# Mutating a minibinder against ribosomal protein uS19

The surface that this binder covers on small ribosomal subunit protein uS19, from Ureaplasma parvum serovar 3, is made largely of loops, with contributions from helices and strands. It presents a tryptophan, two phenylalanines, a glycine and many polar or positively charged side chains.

Target sequence: MSRSLKKGAYADPSLLKKVEAANASVSKKPIKTWSRRSQIFPNFVGLTFEVHNGKTFLKVYVTEDMIGHKLGEFAPTRNFKNHTEAKR

The binder has 93 residues and meets this surface with its first two helices.

Starting sequence: SHYERAFERVAEVGSFVMNNFSEETVERMTPHLERILELVEKHPDFARRVRKRARRFLRRARRAKSQKELERLLERFVKEMNKLIKEAEKLDQ

Co-folded model of the target and the binder:
């Protein structure tokens, strides 16, 4: 079951505009974004996003079970899990 | 980590640029942001300087009253980042 959207959920305005345009279009081009904090809304489902992870844009195809999660959860950084300061 | 904190601020700059500038400017800025993140990954000691400049840009850009002021602030940010990159490249020589 997908997560329900929280009250006051955040999505970047430029991202929302691109989603609206993609849903109105026959050709659904991937949507580039730096906004890892944006939550996934129901109208994102079926679209592909390119979410920046610090080095490159990673393709993220959105399915219904992803609703309510943040885009960045599906575009992990390489330094995310490595106890970075201890390893340097 | 120092890298993750710098990344958070740089990503905020990326998002701000996507919200307030043309697609041409967004595409031009993306490699600059990627280069500064590469610098911080290679030279973590630069992380605090990168975060400080990104925060200052965001604070001033959010208060900007015209597109001309936004463009001036962005241009200054790029120059500051390029200076940091050149300093770090000298350390690699």
């Amino acid at each position: 079951m997908s997560r329900s959207l929280k009250k006051g959920a955040y999505a970047d305005p430029s991202l929302l505009k691109k989603v609206e345009a993609a849903n109105a279009s026959v050709s659904k081009k991937p949507i580039k974004t730096w906004s890892r904090r944006s939550q996934i809304f129901p109208n994102f489902v079926g679209l592909t996003f390119e979410v920046h992870n610090g080095k490159t844009f990673l393709k993220v195809y959105v399915t219904e079970d992803m609703i309510g999660h943040k885009l960045g959860e599906f575009a992990p950084t390489r330094n995310f899990k490595n106890h970075t300061e201890a390893k340097r | 980590s120092h890298y993750e904190r710098a990344f958070e601020r740089v990503a905020e700059v990326g998002s701000f640029v996507m919200n307030n500038f043309s697609e041409e400017t967004v595409e031009r800025m993306t490699p600059h942001l990627e280069r500064i993140l590469e610098l911080v990954e290679k030279h973590p000691d630069f992380a605090r300087r990168v975060r400080k400049r990104a925060r200052r840009f965001l604070r001033r850009a959010r208060r900007a009253k015209s597109q001309k002021e936004l463009e001036r602030l962005l241009e200054r940010f790029v120059k500051e980042m390029n200076k940091l990159i050149k300093e770090a490249e000298k350390l690699d020589q």

All structures and effects on binding described here come from prediction, with nothing measured. Each mutant is compared with the parent, meaning the best design up to that point, and every mutation is in the binder.

## N19S

With N19S, in helix 1, computed binding goes down. The binder's Asn19 rests against target Asp12 and hydrogen bonds to it, as well as to the side chain and backbone of target Ser14. Serine keeps only a bond to Ser14, probably because it is too short to span both residues.

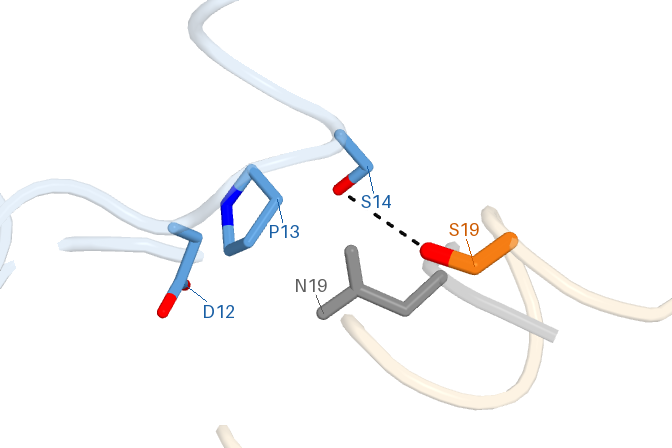
N19S beside target Asp12, Pro13 and Ser14, with the old side chain gray, the new one orange and target residues blue. Here and below, any dashes link polar atoms that lie close in one sampled model; the text counts only contacts that most of the models share.

## E12D

E12D comes out ahead in the prediction and becomes the parent. Glu12, in the binder's first helix, forms a salt bridge with target Arg37, whereas the shorter aspartate hardly reaches that arginine. The contacts do not explain the gain.

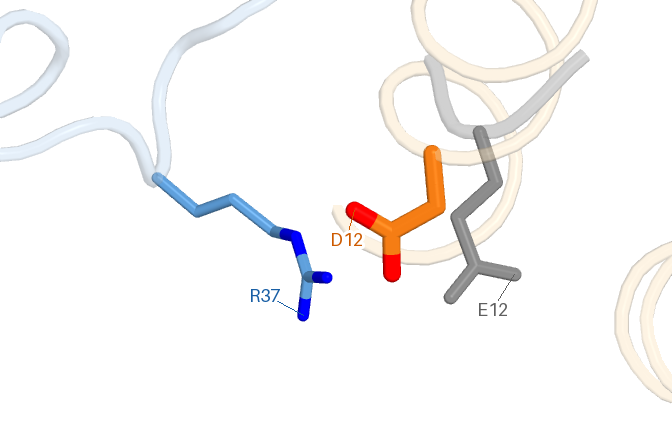
E12D with target Arg37.

## L33V

By the model, the L33V mutant is less likely to bind. Both leucine and valine at this helix 2 position lie against target Trp34, but the binder's Leu37 loses its own contact with that ring. The shorter, beta-branched valine may change how the helix settles on the tryptophan.

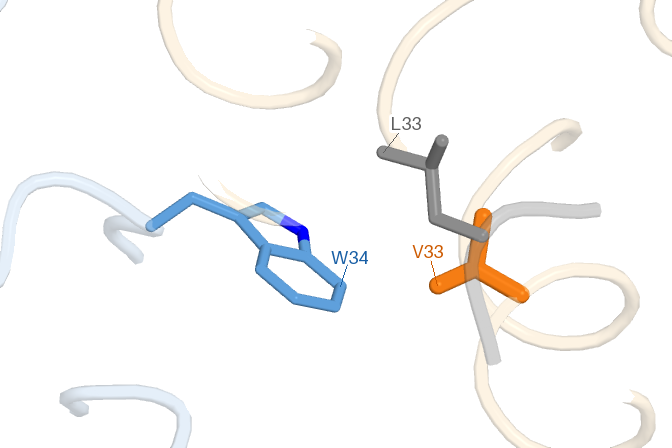
L33V next to target Trp34.

## F7H

F7H sends computed binding sharply down. From helix 1, the binder's Phe7 lies across target Arg36, Asn53, Gly54 and Thr77. With histidine the model finds no reliable placement for the binder, so there are no new contacts to read. A plausible inference is that this patch needs a more hydrophobic cover than imidazole offers.

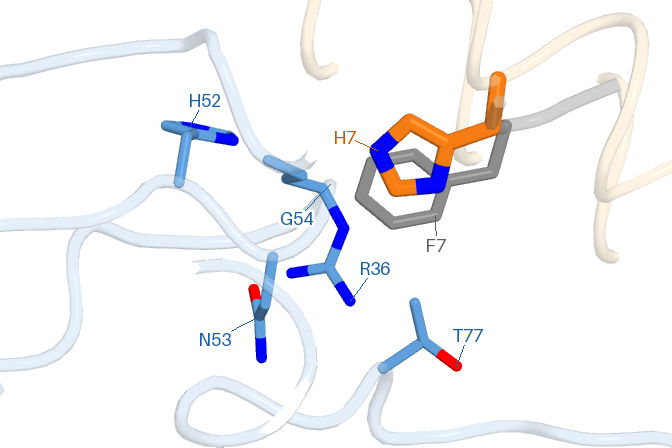
F7H among target Arg36, Asn53, Gly54 and Thr77.

## Y3F/E41R

The double mutant Y3F/E41R comes out far ahead in the prediction. In helix 1, the binder's Tyr3 only grazes target Gly54 and Thr77, while phenylalanine settles on Gly54. In helix 2, Glu41 has a salt bridge with target Arg78; arginine instead hydrogen bonds to the backbone of target Gly54 and leans on Lys55. The binder's Glu4 also gains a hydrogen bond to target Thr77.

A closer fit around the glycine may be the reason, though neither mutation can be credited alone. Both are carried forward.

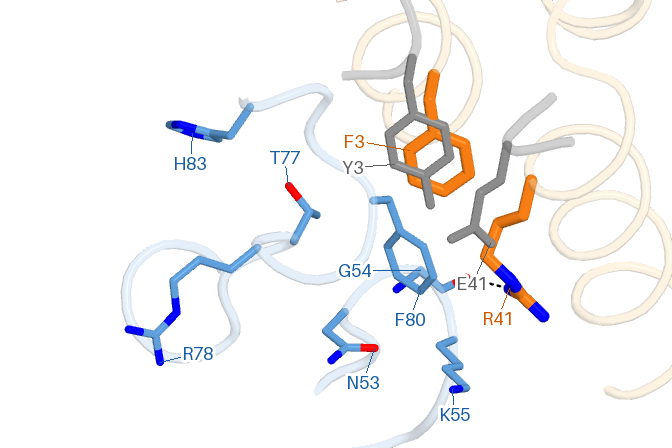
Y3F/E41R with target Gly54, Lys55, Thr77, Arg78 and Phe80.

## A11M

A11M leaves the design far less likely to bind, by the model. The binder's Ala11, in helix 1, just brushes target Trp34 and Arg36, and methionine presses against both. However, binder residues Phe3, Glu4 and Ser15 lose contacts with target Gly54, Thr77 and Trp34, respectively. The larger side chain seems to wedge the helix out of position.

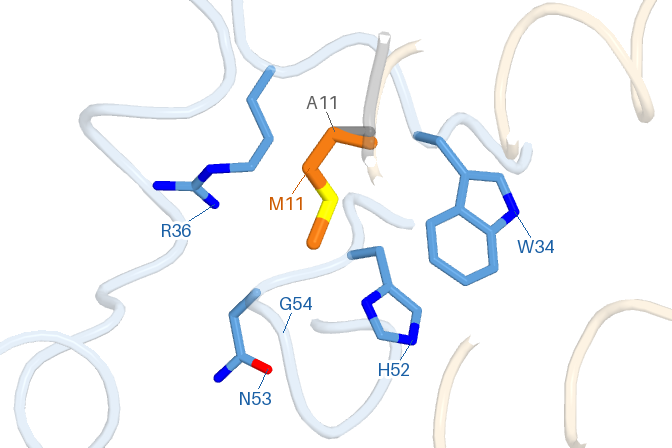
A11M near target Trp34 and Arg36.

## T30F

Computed binding falls steeply with T30F. Thr30, in the binder's second helix, hydrogen bonds to target Trp34 and nestles against both that residue and target Phe57. The mutant yields no trustworthy complex. Phenylalanine lacks the hydroxyl and is probably too bulky for this space.

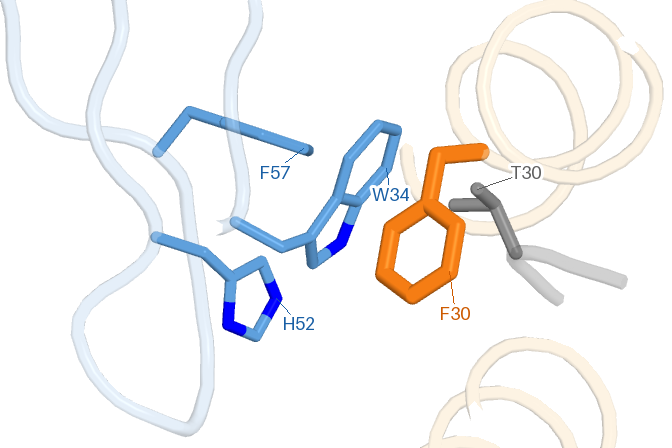
T30F with target Trp34, His52 and Phe57.

## L37S/R41Y

L37S/R41Y, with both mutations in helix 2, lands far behind in the prediction. The binder's Leu37 touches target Trp34 and Gly54, but serine reaches only the glycine. Tyrosine trades the arginine's contacts with target Gly54 and Lys55 for packing and a hydrogen bond at Thr77. The binder's Thr30 also stops packing against Trp34. Uncovering the tryptophan may be costly, but the two effects cannot be separated.

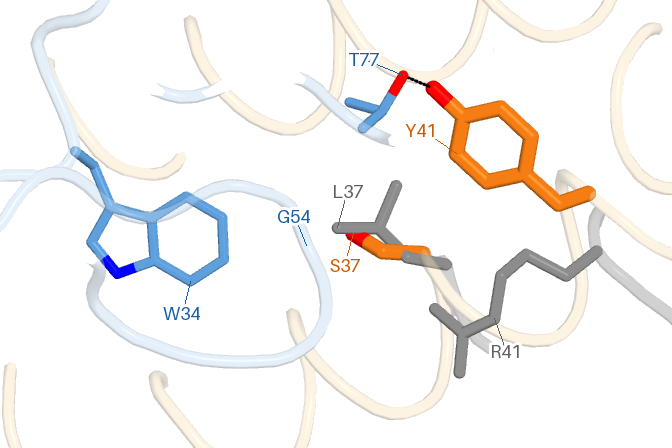
L37S/R41Y with target Trp34, Gly54 and Thr77, the old binder overlaid on the new pose.

## M18E

M18E raises computed binding and joins the parent. The binder's Met18, in helix 1, lies against target Thr33 and Trp34. Glutamate preserves this packing and adds hydrogen bonds to Thr33 and the Trp34 backbone, while the binder's Glu8 gains a salt bridge with target Arg36. Glutamate appears to suit the site because its carbon stem can pack while its carboxylate accepts bonds from the loop.

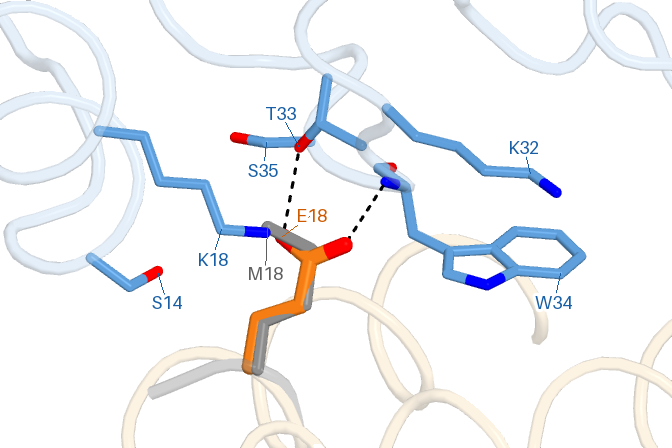
M18E alongside target Lys32, Thr33, Trp34 and Ser35.

## F7L/R41Q

F7L/R41Q comes out about level in the prediction, so the parent stays. Leucine at binder position 7 still covers target Arg36, Asn53 and Gly54, missing only Thr77. Glutamine at 41 makes no lasting contact, where arginine meets target Gly54, Lys55 and Phe80. Unless the mutations offset each other, neither the aromatic ring nor the arginine is essential.

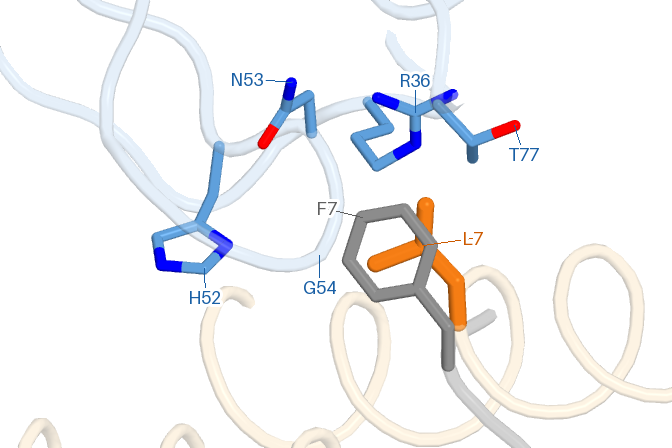
F7L among target Arg36, Asn53, Gly54 and Thr77.

## L33F

Computed binding holds roughly steady with L33F, which is not kept. Phenylalanine sits against target Trp34, as leucine does. Taken with the valine mutant, this suggests that binder position 33 needs a hydrophobic side chain of sufficient reach, with no extra reward for a ring.

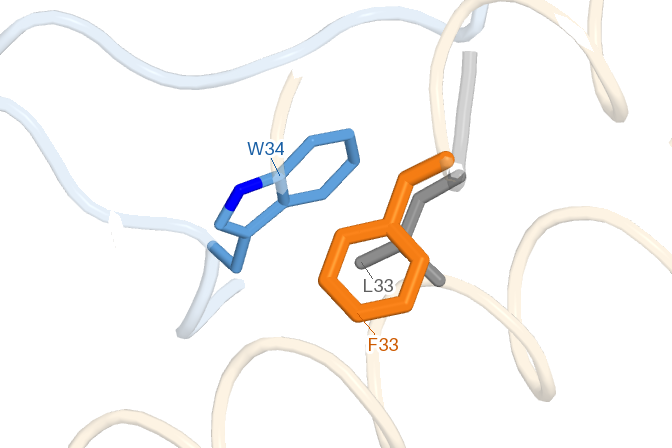
L33F next to target Trp34.

## A11M with Glu18 present

On the parent that now carries Glu18, A11M comes out far behind in the prediction. Alanine touches target Arg36, and methionine adds Trp34, but the binder's Phe3 loses target Gly54 and Thr77, and its Glu4 loses the hydrogen bond to Thr77. In both backgrounds, added packing at position 11 comes with lost contacts at the start of the helix.

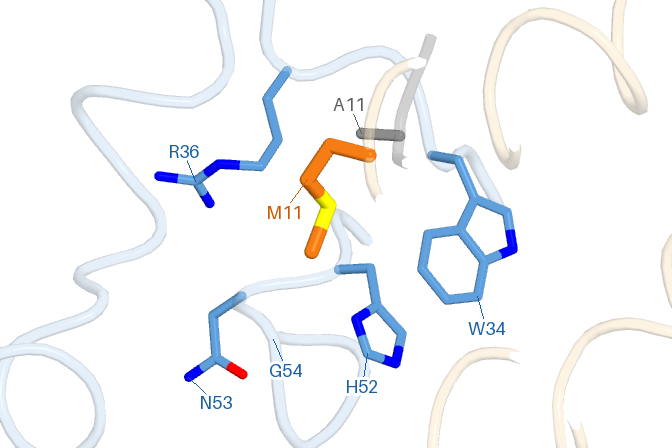
A11M with target Trp34, Arg36 and Gly54.

## R41P

The model rates R41P much less likely to bind. Proline retains contact with target Phe80 but gives up Gly54 and Lys55, and the binder's Phe3 also comes off Gly54. Since glutamine is tolerated here alongside F7L, lost arginine contacts seem an insufficient explanation. More probably proline, which has no backbone amide hydrogen, distorts helix 2.

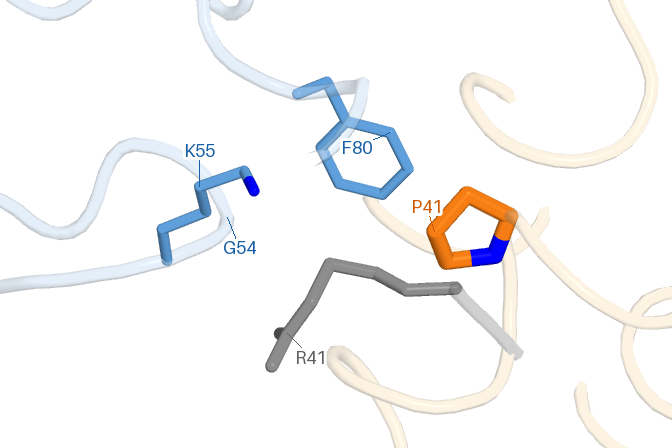
R41P beside target Gly54, Lys55 and Phe80.

## N19W

N19W lowers computed binding. Tryptophan lies against target Pro13 and Ser14 but makes none of the asparagine's hydrogen bonds to Asp12 and Ser14. The salt bridge from binder Glu8 to target Arg36 also disappears. Both a smaller and a larger residue fall behind here, which points to the value of the amide's bonding pattern.

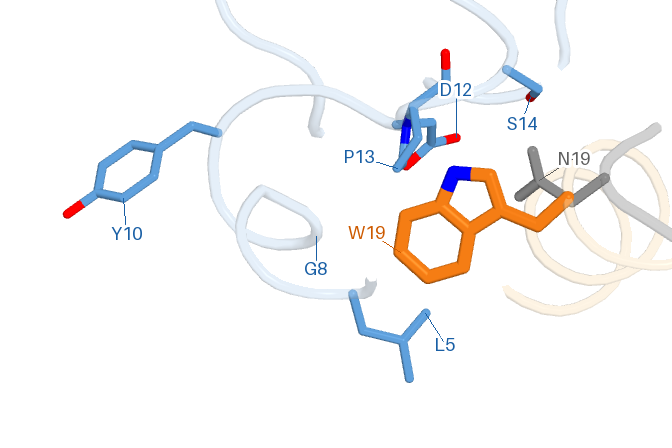
N19W near target Tyr10, Asp12, Pro13 and Ser14.

## D12K

D12K is about as likely to bind as the parent, by the model, and is not adopted. The binder's Asp12 scarcely meets target Arg37, and lysine finds no stable partner. Binder Glu8 and Ala11 lose their contacts with target Arg36 at no evident cost. Charge at position 12 appears to matter little.

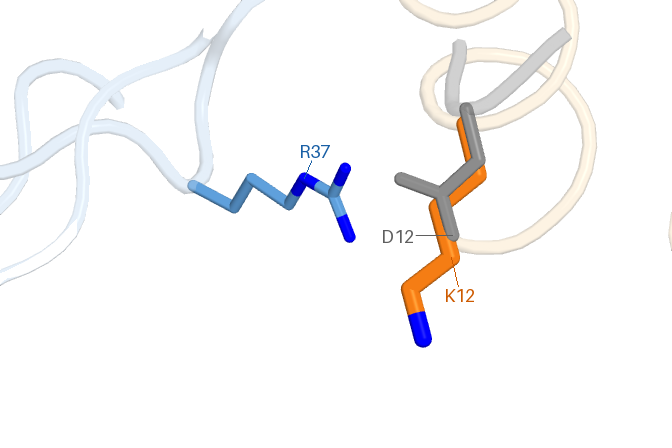
D12K with target Arg37.

## A11S

A11S leaves computed binding essentially unchanged, and alanine stays. Serine exchanges alanine's packing against target Arg36 for a hydrogen bond to the backbone of target Trp34, while the binder's Glu8 loses its salt bridge. Compared with methionine, this suggests that size matters more than polarity at position 11.

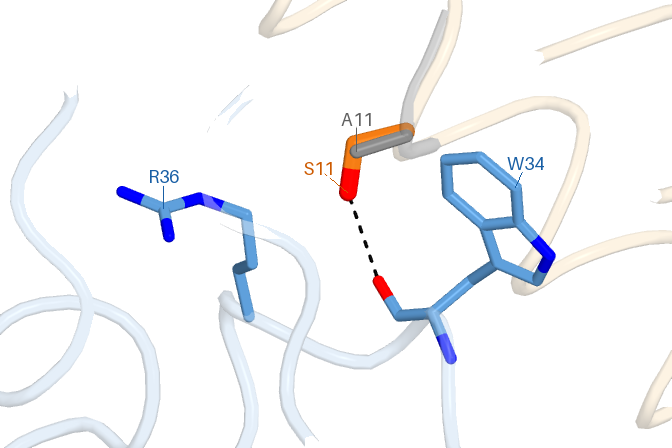
A11S near target Trp34 and Arg36.

## E8I/E18R

With E8I/E18R, computed binding drops a long way. Isoleucine loses the salt bridge to target Arg36 and finds no steady replacement. Arginine abandons the glutamate's contacts with target Thr33 and Trp34 and lies against Lys32 instead. Stripping two acids from helix 1 and adding a base probably suits this positively charged loop poorly, though each mutation's share is unknown.

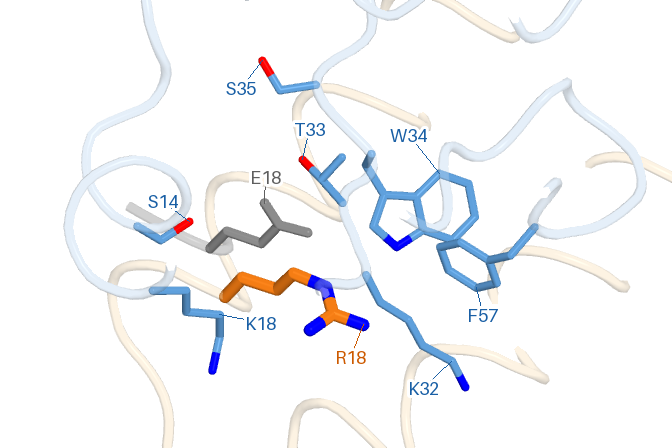
E18R alongside target Lys32, Thr33 and Trp34.

## A11T/N19H

A11T/N19H trails the parent by a wide margin in the prediction. Threonine adds target Trp34 to the alanine's contact with Arg36, and binder Phe3 and Glu4 lose contacts much as they do with A11M. Histidine touches target Pro13 but forfeits the hydrogen bonds to Asp12 and Ser14. Crowding at binder position 11, lost bonds at 19, or both could be responsible.

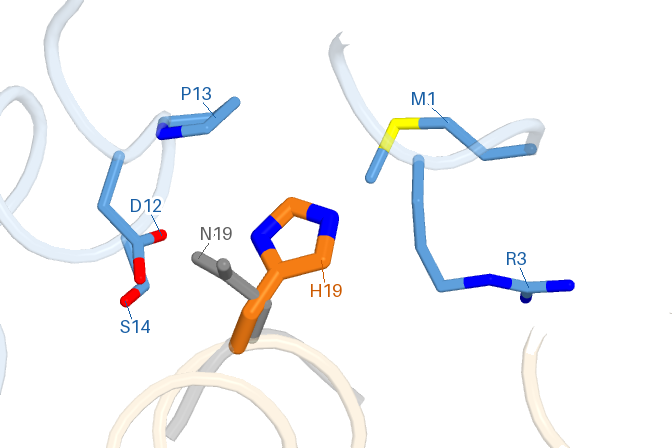
N19H with target Asp12, Pro13 and Ser14, the old binder overlaid on the new pose.

## F3L/T30M

By the model, F3L/T30M is far less likely to bind. The binder's Phe3 spans target Gly54, Thr77 and Phe80, whereas leucine reaches only Phe80. Methionine at binder position 30 still touches target Trp34, but loses the threonine's hydrogen bond to it and the contact with target Phe57. Either change could loosen the fit.

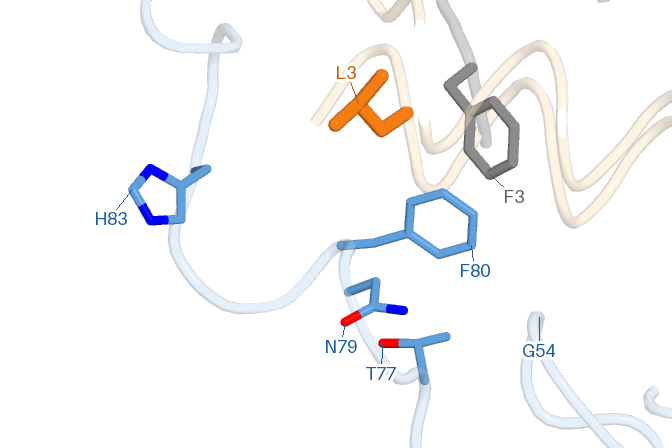
F3L among target Gly54, Thr77 and Phe80.

## The best design

The best design of the series is Y3F/E12D/M18E/E41R. It comes out far ahead of the start in the prediction, and its interface is modelled with confidence.

Final sequence: SHFERAFERVADVGSFVENNFSEETVERMTPHLERILELVRKHPDFARRVRKRARRFLRRARRAKSQKELERLLERFVKEMNKLIKEAEKLDQ

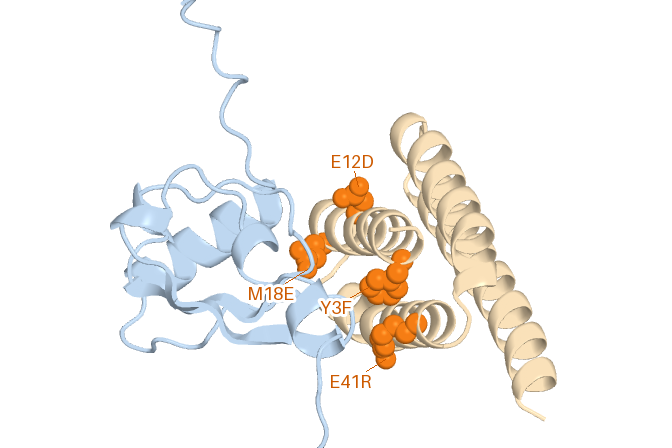
The whole final complex, with the target pale blue, the binder pale orange and side chains that differ from the start as orange spheres.

## What this target wants from a binder

The predictions favor a binder that surrounds target Trp34. On binder helix 2, that means a compact, hydrogen-bonding threonine at 30, leucine or phenylalanine at 33 and probably leucine at 37, with Glu34 also bonding to target His52. On helix 1, glutamate is preferred at 18 to engage target Thr33 and the Trp34 backbone, and asparagine at 19 to bridge target Asp12 and Ser14.

Around target Gly54, the predictions favor a hydrophobic residue at binder position 7 and the pairing of binder Phe3 with Arg41, although the arginine appears replaceable. Binder position 11 should stay as small as alanine or serine, and position 12 needs no salt bridge.

The changes to avoid, by the model, are bulk at binder positions 11 and 30, histidine at 7, valine at 33, proline at 41, replacement of Asn19, and exchanging the acids at 8 and 18 together for a hydrophobic and a basic residue.